Designing a nanobody against an AIG2-like protein

How can a binder cover a surface where oily rings, polar groups and charges lie side by side? Burying a hydrophobic side chain can favor binding, but a polar group cut off from water needs a new partner. This is the problem posed by the site considered here, a stretch of strands, loops and helix on an AIG2-like family protein from Thermoproteaceae. The binder is a nanobody of 125 residues. All structures and changes in binding described here are computed, not measured.

Target sequence: MYGLSYFYWFIYGTNLDLPAVLGKLVGLGYEIGRATYRGGLVHLEPLPDGSAAKRVYEDGVVQIFADLNKGALGVYAESYNLVNRGVADLSRALAELSAPEPPRAELHISFGFSGNDCRSEKLVLAGEDFVKTGLVLVSGKPQGGEGIYILITPAGDGRYITYIVIGGGWQYTISRLKRAGDLINSLLALFNCK

Starting nanobody: QVQLQESGGGLVQAGGSLRLSCAASGRGFFNLTMGWFRQAPGKEREFVAAIIPYGLDTKYVDSVKGRFTISRDNSKNTVYLEMNSLKPEDTAVYYCGARKGPSLSYLEPKYMAYWGQGTQVTVSS

The two are predicted to dock like this:
């Protein structure tokens, strides 16, 4: 497994007091961009990597991105432990501002892997030869509701790329972050054929 | 960490077509939102098109919709811009830009973490 990333979004859908949030994150050891009010609107000058805030840990980096149009803050990290730490840090900053729990959260997980699809087969459609491989899985109502969308596509030479989107209320999404390893391992097992 | 290299620019007559390529080196290409940007003489670099990881969704600036197509090939670590019905106002240096994460909501140049060297596209009338 390679290129693992987690992106966990706190989605408020309304204007964020980004300068205040960044002020709290500085207190938690984050390097921050510059956010100011101009004419009642937030203006962000991000860090060179495009993030609004960044913290370096011993085992990697946590980045926090702002999507001002959606009133959202996203925690990005390349490991499970780091994304959980970033989610905890951002939650603490928001709690210190007396911000409510976000009405929605989204978790995006992606990774590449090498494997053999146990269900792969050849098809002939309209005289063309196809190989049936990869999968799409849907649980619940991923569009506008609470659900999971999984896309696994071939990338050549027995490689696959996985994309997982989990969305819903805070409790739905955070509980699935906690169990993300089990889901990932279950998916990898579907591609562990001789 | 990620290095980007554009190719495929050149001179073309109005109404013509070109295909730009951006080859990425390094691991994790599939984790990147890939974008094309352009800079005309005396102007700021501007967003043209973007594609999120896995090619699930795309975005275009209005002036190129229906004429330009962004795509990606994860097996070759490459993103493409197919440019059709080219106009003289499309003349610019075209840049490949990238950042981590699958969002199409913040695509201004200042949000990109990686840049290519650029390739010139010139559309003659």

Residues are numbered sequentially along each chain, not by an antibody scheme. Mutations are always in the nanobody, and each round is compared with the working design, the best one so far.

1. What does Y106→K + Y111→R in CDR3 do to the starting design? Result: The pair is predicted to weaken binding greatly. Binder Y106 only grazes target A66 and D67, while binder Y111 rests on target P46. With both rings replaced by flexible, positively charged chains, no reliable pose emerges. Losing the ring against proline is a plausible cost, but the two mutations cannot be judged separately, and both are dropped.

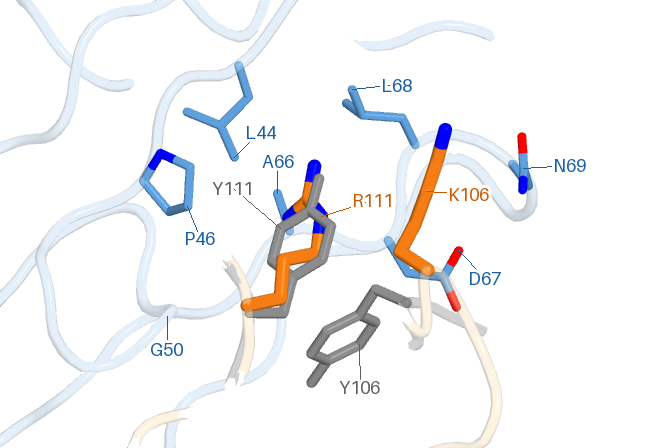
Y106→K + Y111→R laid onto the earlier pose, with old side chains gray, new ones orange and target residues, including P46, A66 and D67, blue. Only one of the repeated predictions is pictured each time, with dashes for its possible hydrogen bonds; the discussion ignores those that don't recur across predictions.

2. How does K110→A in CDR3 fare? Result: The modelled interaction gets much weaker. The lysine lies against target P46, and the alanine variant has no dependable placement. Alanine probably lacks the reach to cover that loop, and it also gives up a positive charge near target E45. K110 stays.

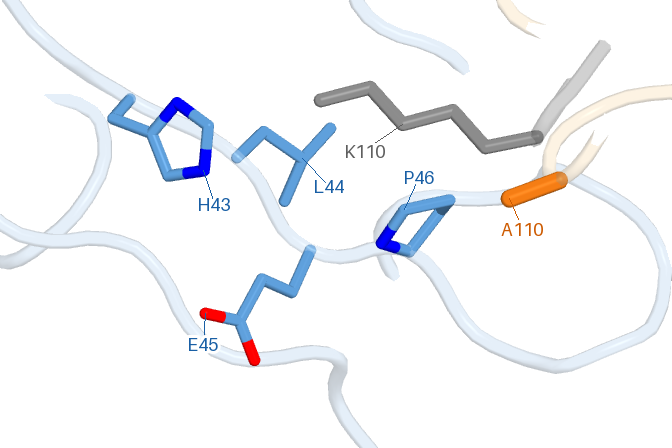
K110→A beside target L44, E45 and P46.

3. What happens with G55→L in CDR2? Result: This variant is predicted to bind far more weakly. The glycine has no consistent contact with the target, and the leucine variant cannot be placed with confidence, so contacts offer no explanation. The loop may need a backbone shape that glycine adopts easily. G55 is retained.

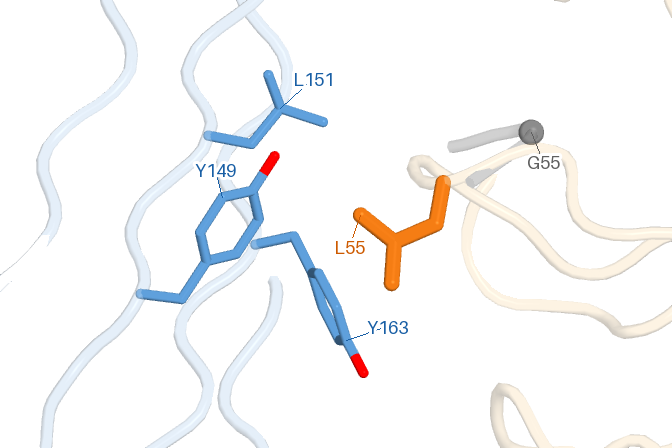
G55→L near target Y149, L151 and Y163.

4. What is the effect of M112→E in CDR3? Result: Predicted binding falls sharply. The methionine merely brushes target P48, and the glutamate variant yields no trustworthy pose. So light a contact hardly explains the loss; a negative charge might unsettle CDR3 or be repelled by target D49. The mutation is discarded.

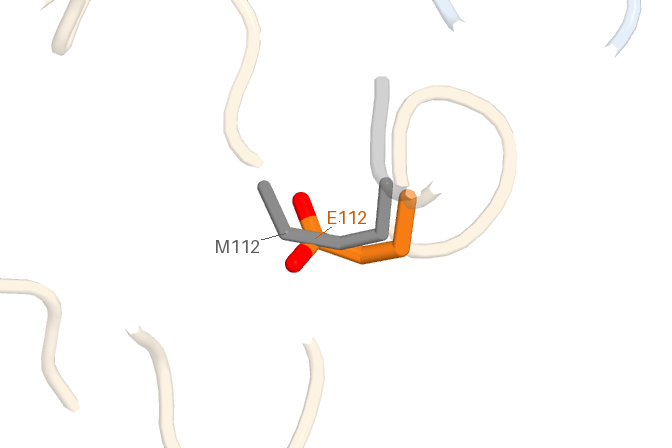
M112→E, with no target residue close enough to be drawn.

5. And S105→T, also in CDR3? Result: It is predicted to weaken binding. The serine sits against target D67 and hydrogen-bonds to it, whereas the threonine variant has no well-defined pose. Threonine keeps a hydroxyl, so its added methyl may crowd the contact or turn the hydroxyl away. Serine remains.

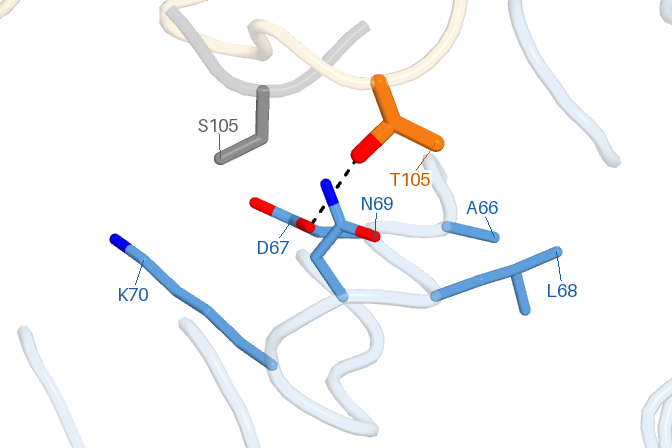
S105→T beside target D67, L68 and N69.

6. What follows from F30→I + P102→A, in CDR1 and CDR3? Result: The design is predicted to bind much more weakly. Binder F30 nestles among target Y2, G3, S110, F111 and I161, and binder P102 meets target F7 and H108. The variant settles into no convincing pose. Both mutations shrink a packing surface, and alanine may also loosen the loop, but the blame cannot be divided. Neither is kept.

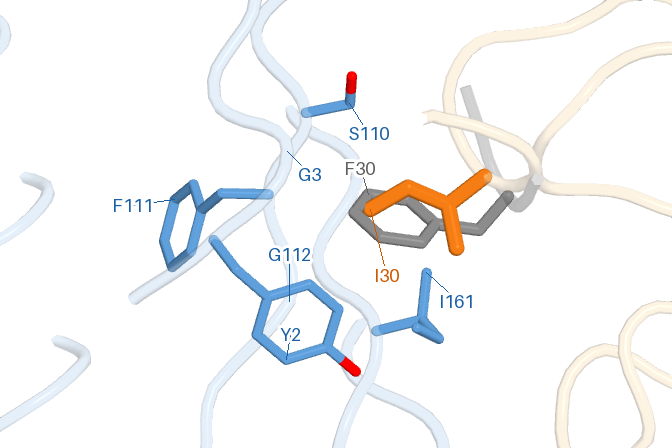
F30→I among target Y2, G3, S110, F111 and I161.

7. What does Y106→N do in CDR3? Result: The modelled interaction gets stronger. Where the tyrosine only skims target A66 and D67, asparagine hydrogen-bonds to the backbone of A66. A compact, neutral amide seems to suit this exposed backbone better than a large ring. The gain comes despite binder K100 losing its salt bridge with target E78 and binder P102 leaving target F7. N106 enters the working design.

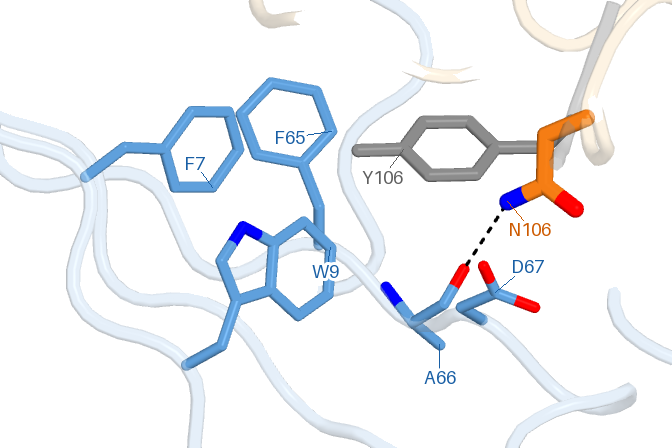
Y106→N near target F65, A66 and D67.

8. How does M112→Y + A113→I in CDR3 compare? Result: Weaker binding is predicted. The tyrosine loses methionine's faint contact with target P48, and isoleucine lies against target D49 just as alanine does. Elsewhere, binder L56 reaches target Y163 while binder N74 leaves target I161. The extra hydrophobic bulk appears to gain little beside an acidic loop, though either mutation could be responsible. Both are set aside.

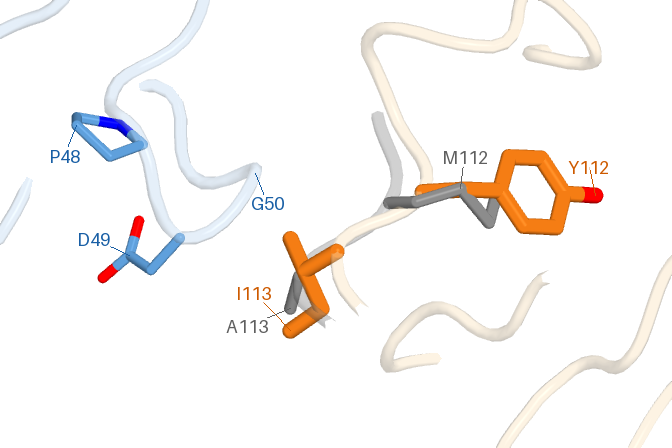
M112→Y + A113→I near target P48, D49 and G50.

9. What comes of Y54→G + G101→A, in CDR2 and CDR3? Result: Together they are predicted to strengthen binding. Glycine gives up the tyrosine's packing on target Y163, only grazing it and L151. At binder position 101, the new methyl turns a faint touch on target F7 into packing against F7 and F65. Binder P102 regains target F7, and binder L56 meets target Y149. Binder N31 trades hydrogen bonds to target S110 and the G3 backbone for one to Y76, and binder N74 leaves target I161. Less bulk in CDR2 and a little more in CDR3 may seat the loops better. Both mutations are carried forward, with the credit undivided.

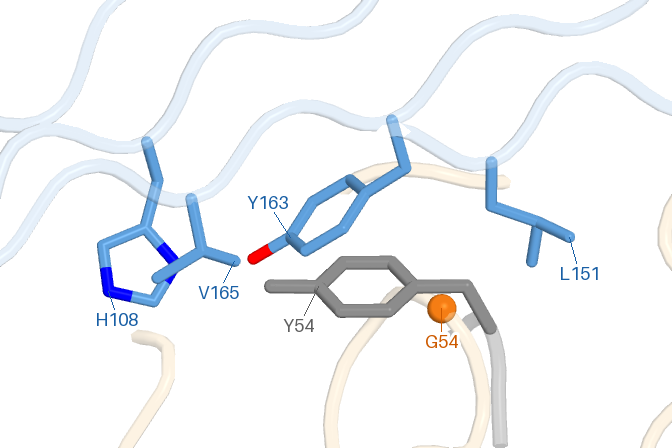
Y54→G near target H108, L151 and Y163.

10. What if both earlier tyrosines return, with G54→Y + N106→Y? Result: The modelled interaction becomes far weaker. The pose shifts, and binder Y54 hydrogen-bonds to target S5 and S110 while packing on H108, S110 and Y163. Binder Y106 lies on target L44 and P46, replacing the asparagine's backbone hydrogen bond, which in the working design now goes to target L68. Binder P53, L56 and N31 lose target Y163, Y149 and Y76 respectively, although N31 regains its earlier partners. The rings may win their contacts by displacing the rest of the interface. G54 and N106 stay.

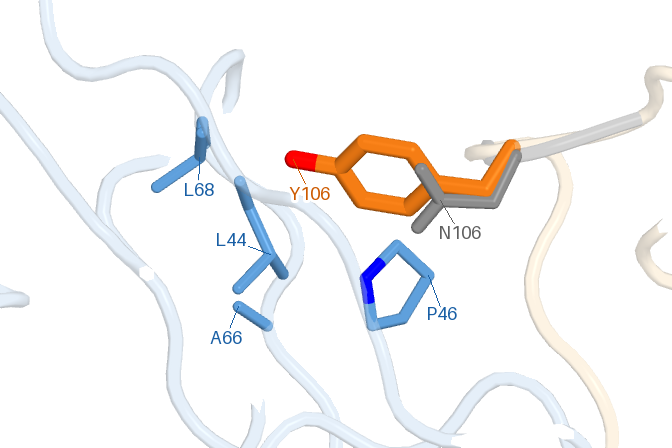
N106→Y near target L44, P46, A66 and L68, with the old binder laid onto the new pose.

11. Does R27→I in CDR1 make a difference? Result: Predicted binding is essentially unchanged. Arginine and isoleucine both just skirt target G3, suggesting a peripheral position indifferent to this change in chemistry. The salt bridge from binder K100 to target E78 reappears without evident benefit. The working design keeps R27.

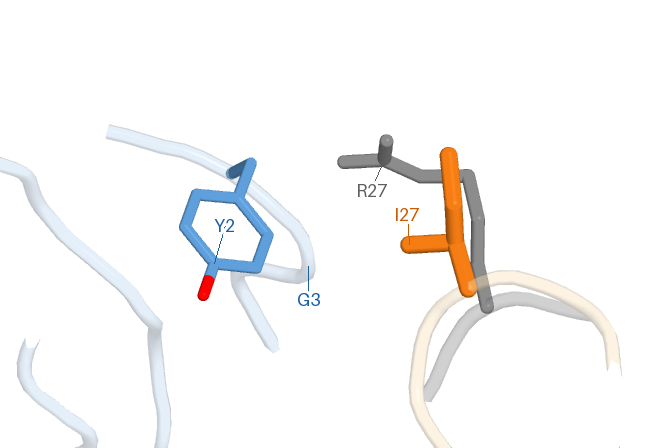
R27→I beside target Y2 and G3.

12. What about P53→H in CDR2? Result: The variant is predicted to bind about as tightly as before. Histidine keeps proline's packing on target Y163 and adds a hydrogen bond to it. However, binder K100 exchanges its contacts with target Q63 and F65 for the E78 salt bridge, and binder N31 swaps target Y76 for the G3 backbone. Gains and losses seem to cancel, and P53 stays.

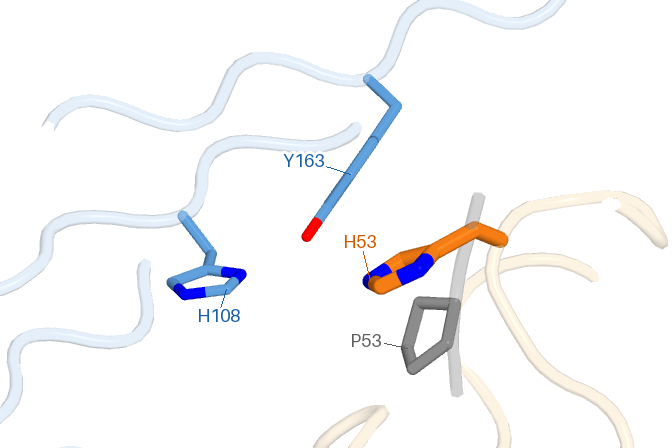
P53→H beside target H108 and Y163.

13. How does N31→W in CDR1 turn out? Result: A large drop in binding is predicted. The asparagine hydrogen-bonds to target S5 and Y76, while the tryptophan variant has no credible pose. A bulky indole probably neither fits between these hydroxyls nor replaces the amide's bonds. N31 is kept.

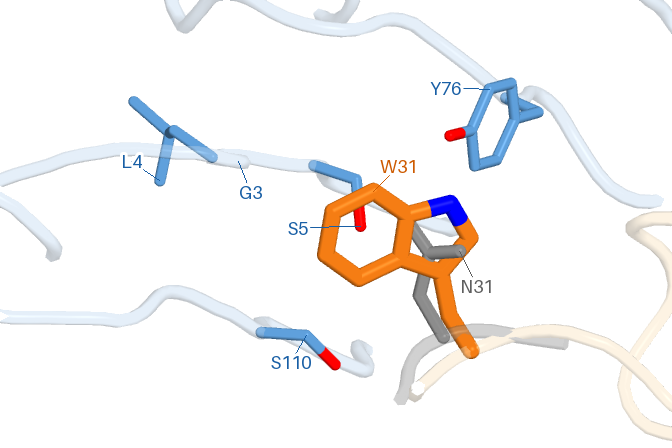
N31→W among target G3, S5, Y76 and S110.

14. What does G54→I do in CDR2? Result: It is predicted to bind more weakly. Isoleucine packs on target Y163, which glycine hardly reaches, but binder L56 loses target Y149 and binder K100 loses target F65. Binder N31 switches from target Y76 back to G3 and S110, and the E78 salt bridge returns. This single mutation supports the inference that bulk here, as with tyrosine, disturbs more useful contacts. Glycine remains.

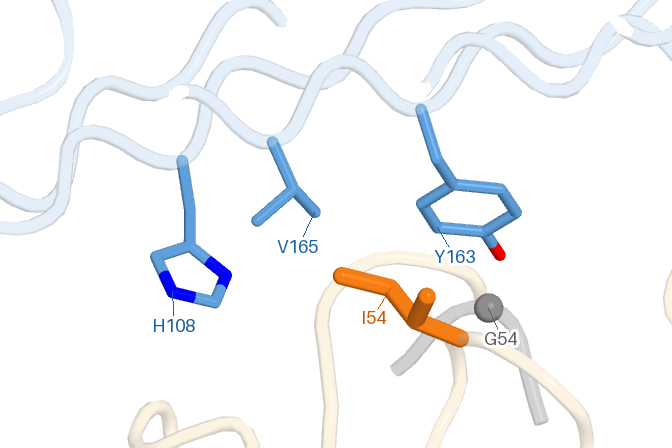
G54→I near target H108, Y163 and V165.

15. What is the outcome of Y111→F in CDR3? Result: Tighter binding is predicted. Binder Y111 rests on target P46, and phenylalanine covers both P46 and L44. Removing the hydroxyl likely lets the ring settle on this nonpolar patch without burying a polar group. The mutation joins the working design.

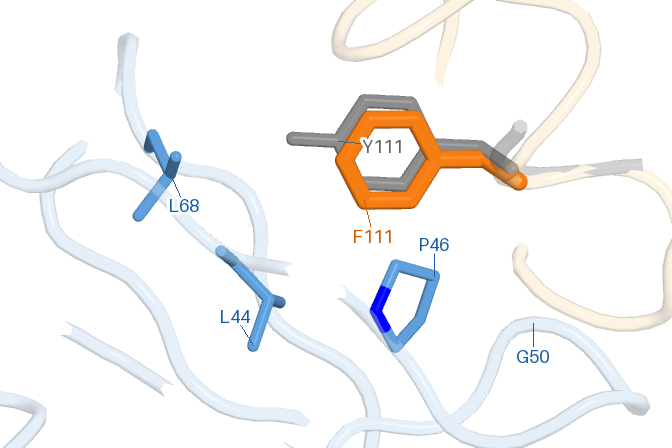
Y111→F beside target L44, P46 and L68.

The best design overall carries Y54→G + G101→A + Y106→N + Y111→F. It is predicted to bind far more tightly than the starting nanobody, with a confidently modelled interface.

Final nanobody: QVQLQESGGGLVQAGGSLRLSCAASGRGFFNLTMGWFRQAPGKEREFVAAIIPGGLDTKYVDSVKGRFTISRDNSKNTVYLEMNSLKPEDTAVYYCGARKAPSLSNLEPKFMAYWGQGTQVTVSS

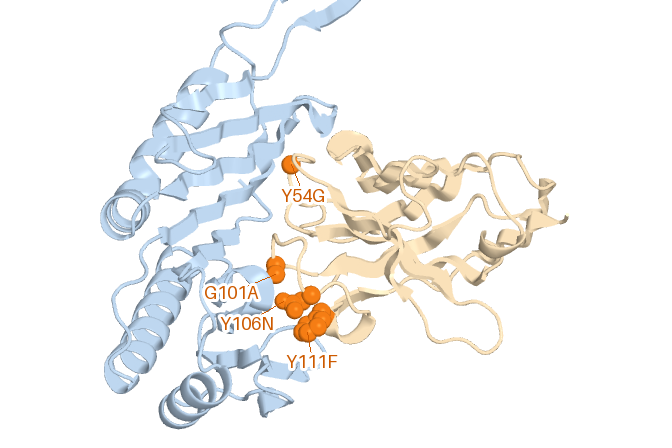
The final complex, with the target pale blue, the binder pale orange and side chains that differ from the start as orange spheres.

What does this target want from a binder? The predictions favor closely fitting nonpolar groups on its hydrophobic patches. Binder F30 lies in the patch around target Y2, F111 and I161; binder A101 and P102 together cover target F7, W9, F65 and H108; and binder F111 sits on target L44 and P46. The support for F30, A101 and P102 comes from contacts and paired mutations, so it is less direct.

For polar sites, the predictions favor compact hydrogen-bonding side chains: binder N31 for target S5 and Y76, binder S105 for target D67 and N69, and binder N106 for the backbone of target L68. Binder position 110 suits a long, positive lysine, which in the final model rests on target P46, forms a salt bridge with E45 and hydrogen-bonds to the L44 backbone. In CDR2, glycines are favored at 54 and 55, with neighboring P53 and L56 meeting target Y163 and Y149.

The predictions disfavor bulk at binder positions 31, 54 and 55, branching at 105, shortening at 110 and a negative charge at 112. They also disfavor positive charges at 106 and 111 together, and larger side chains at 112 and 113 together. An added contact appears to help only when the rest of the interface can stay well seated.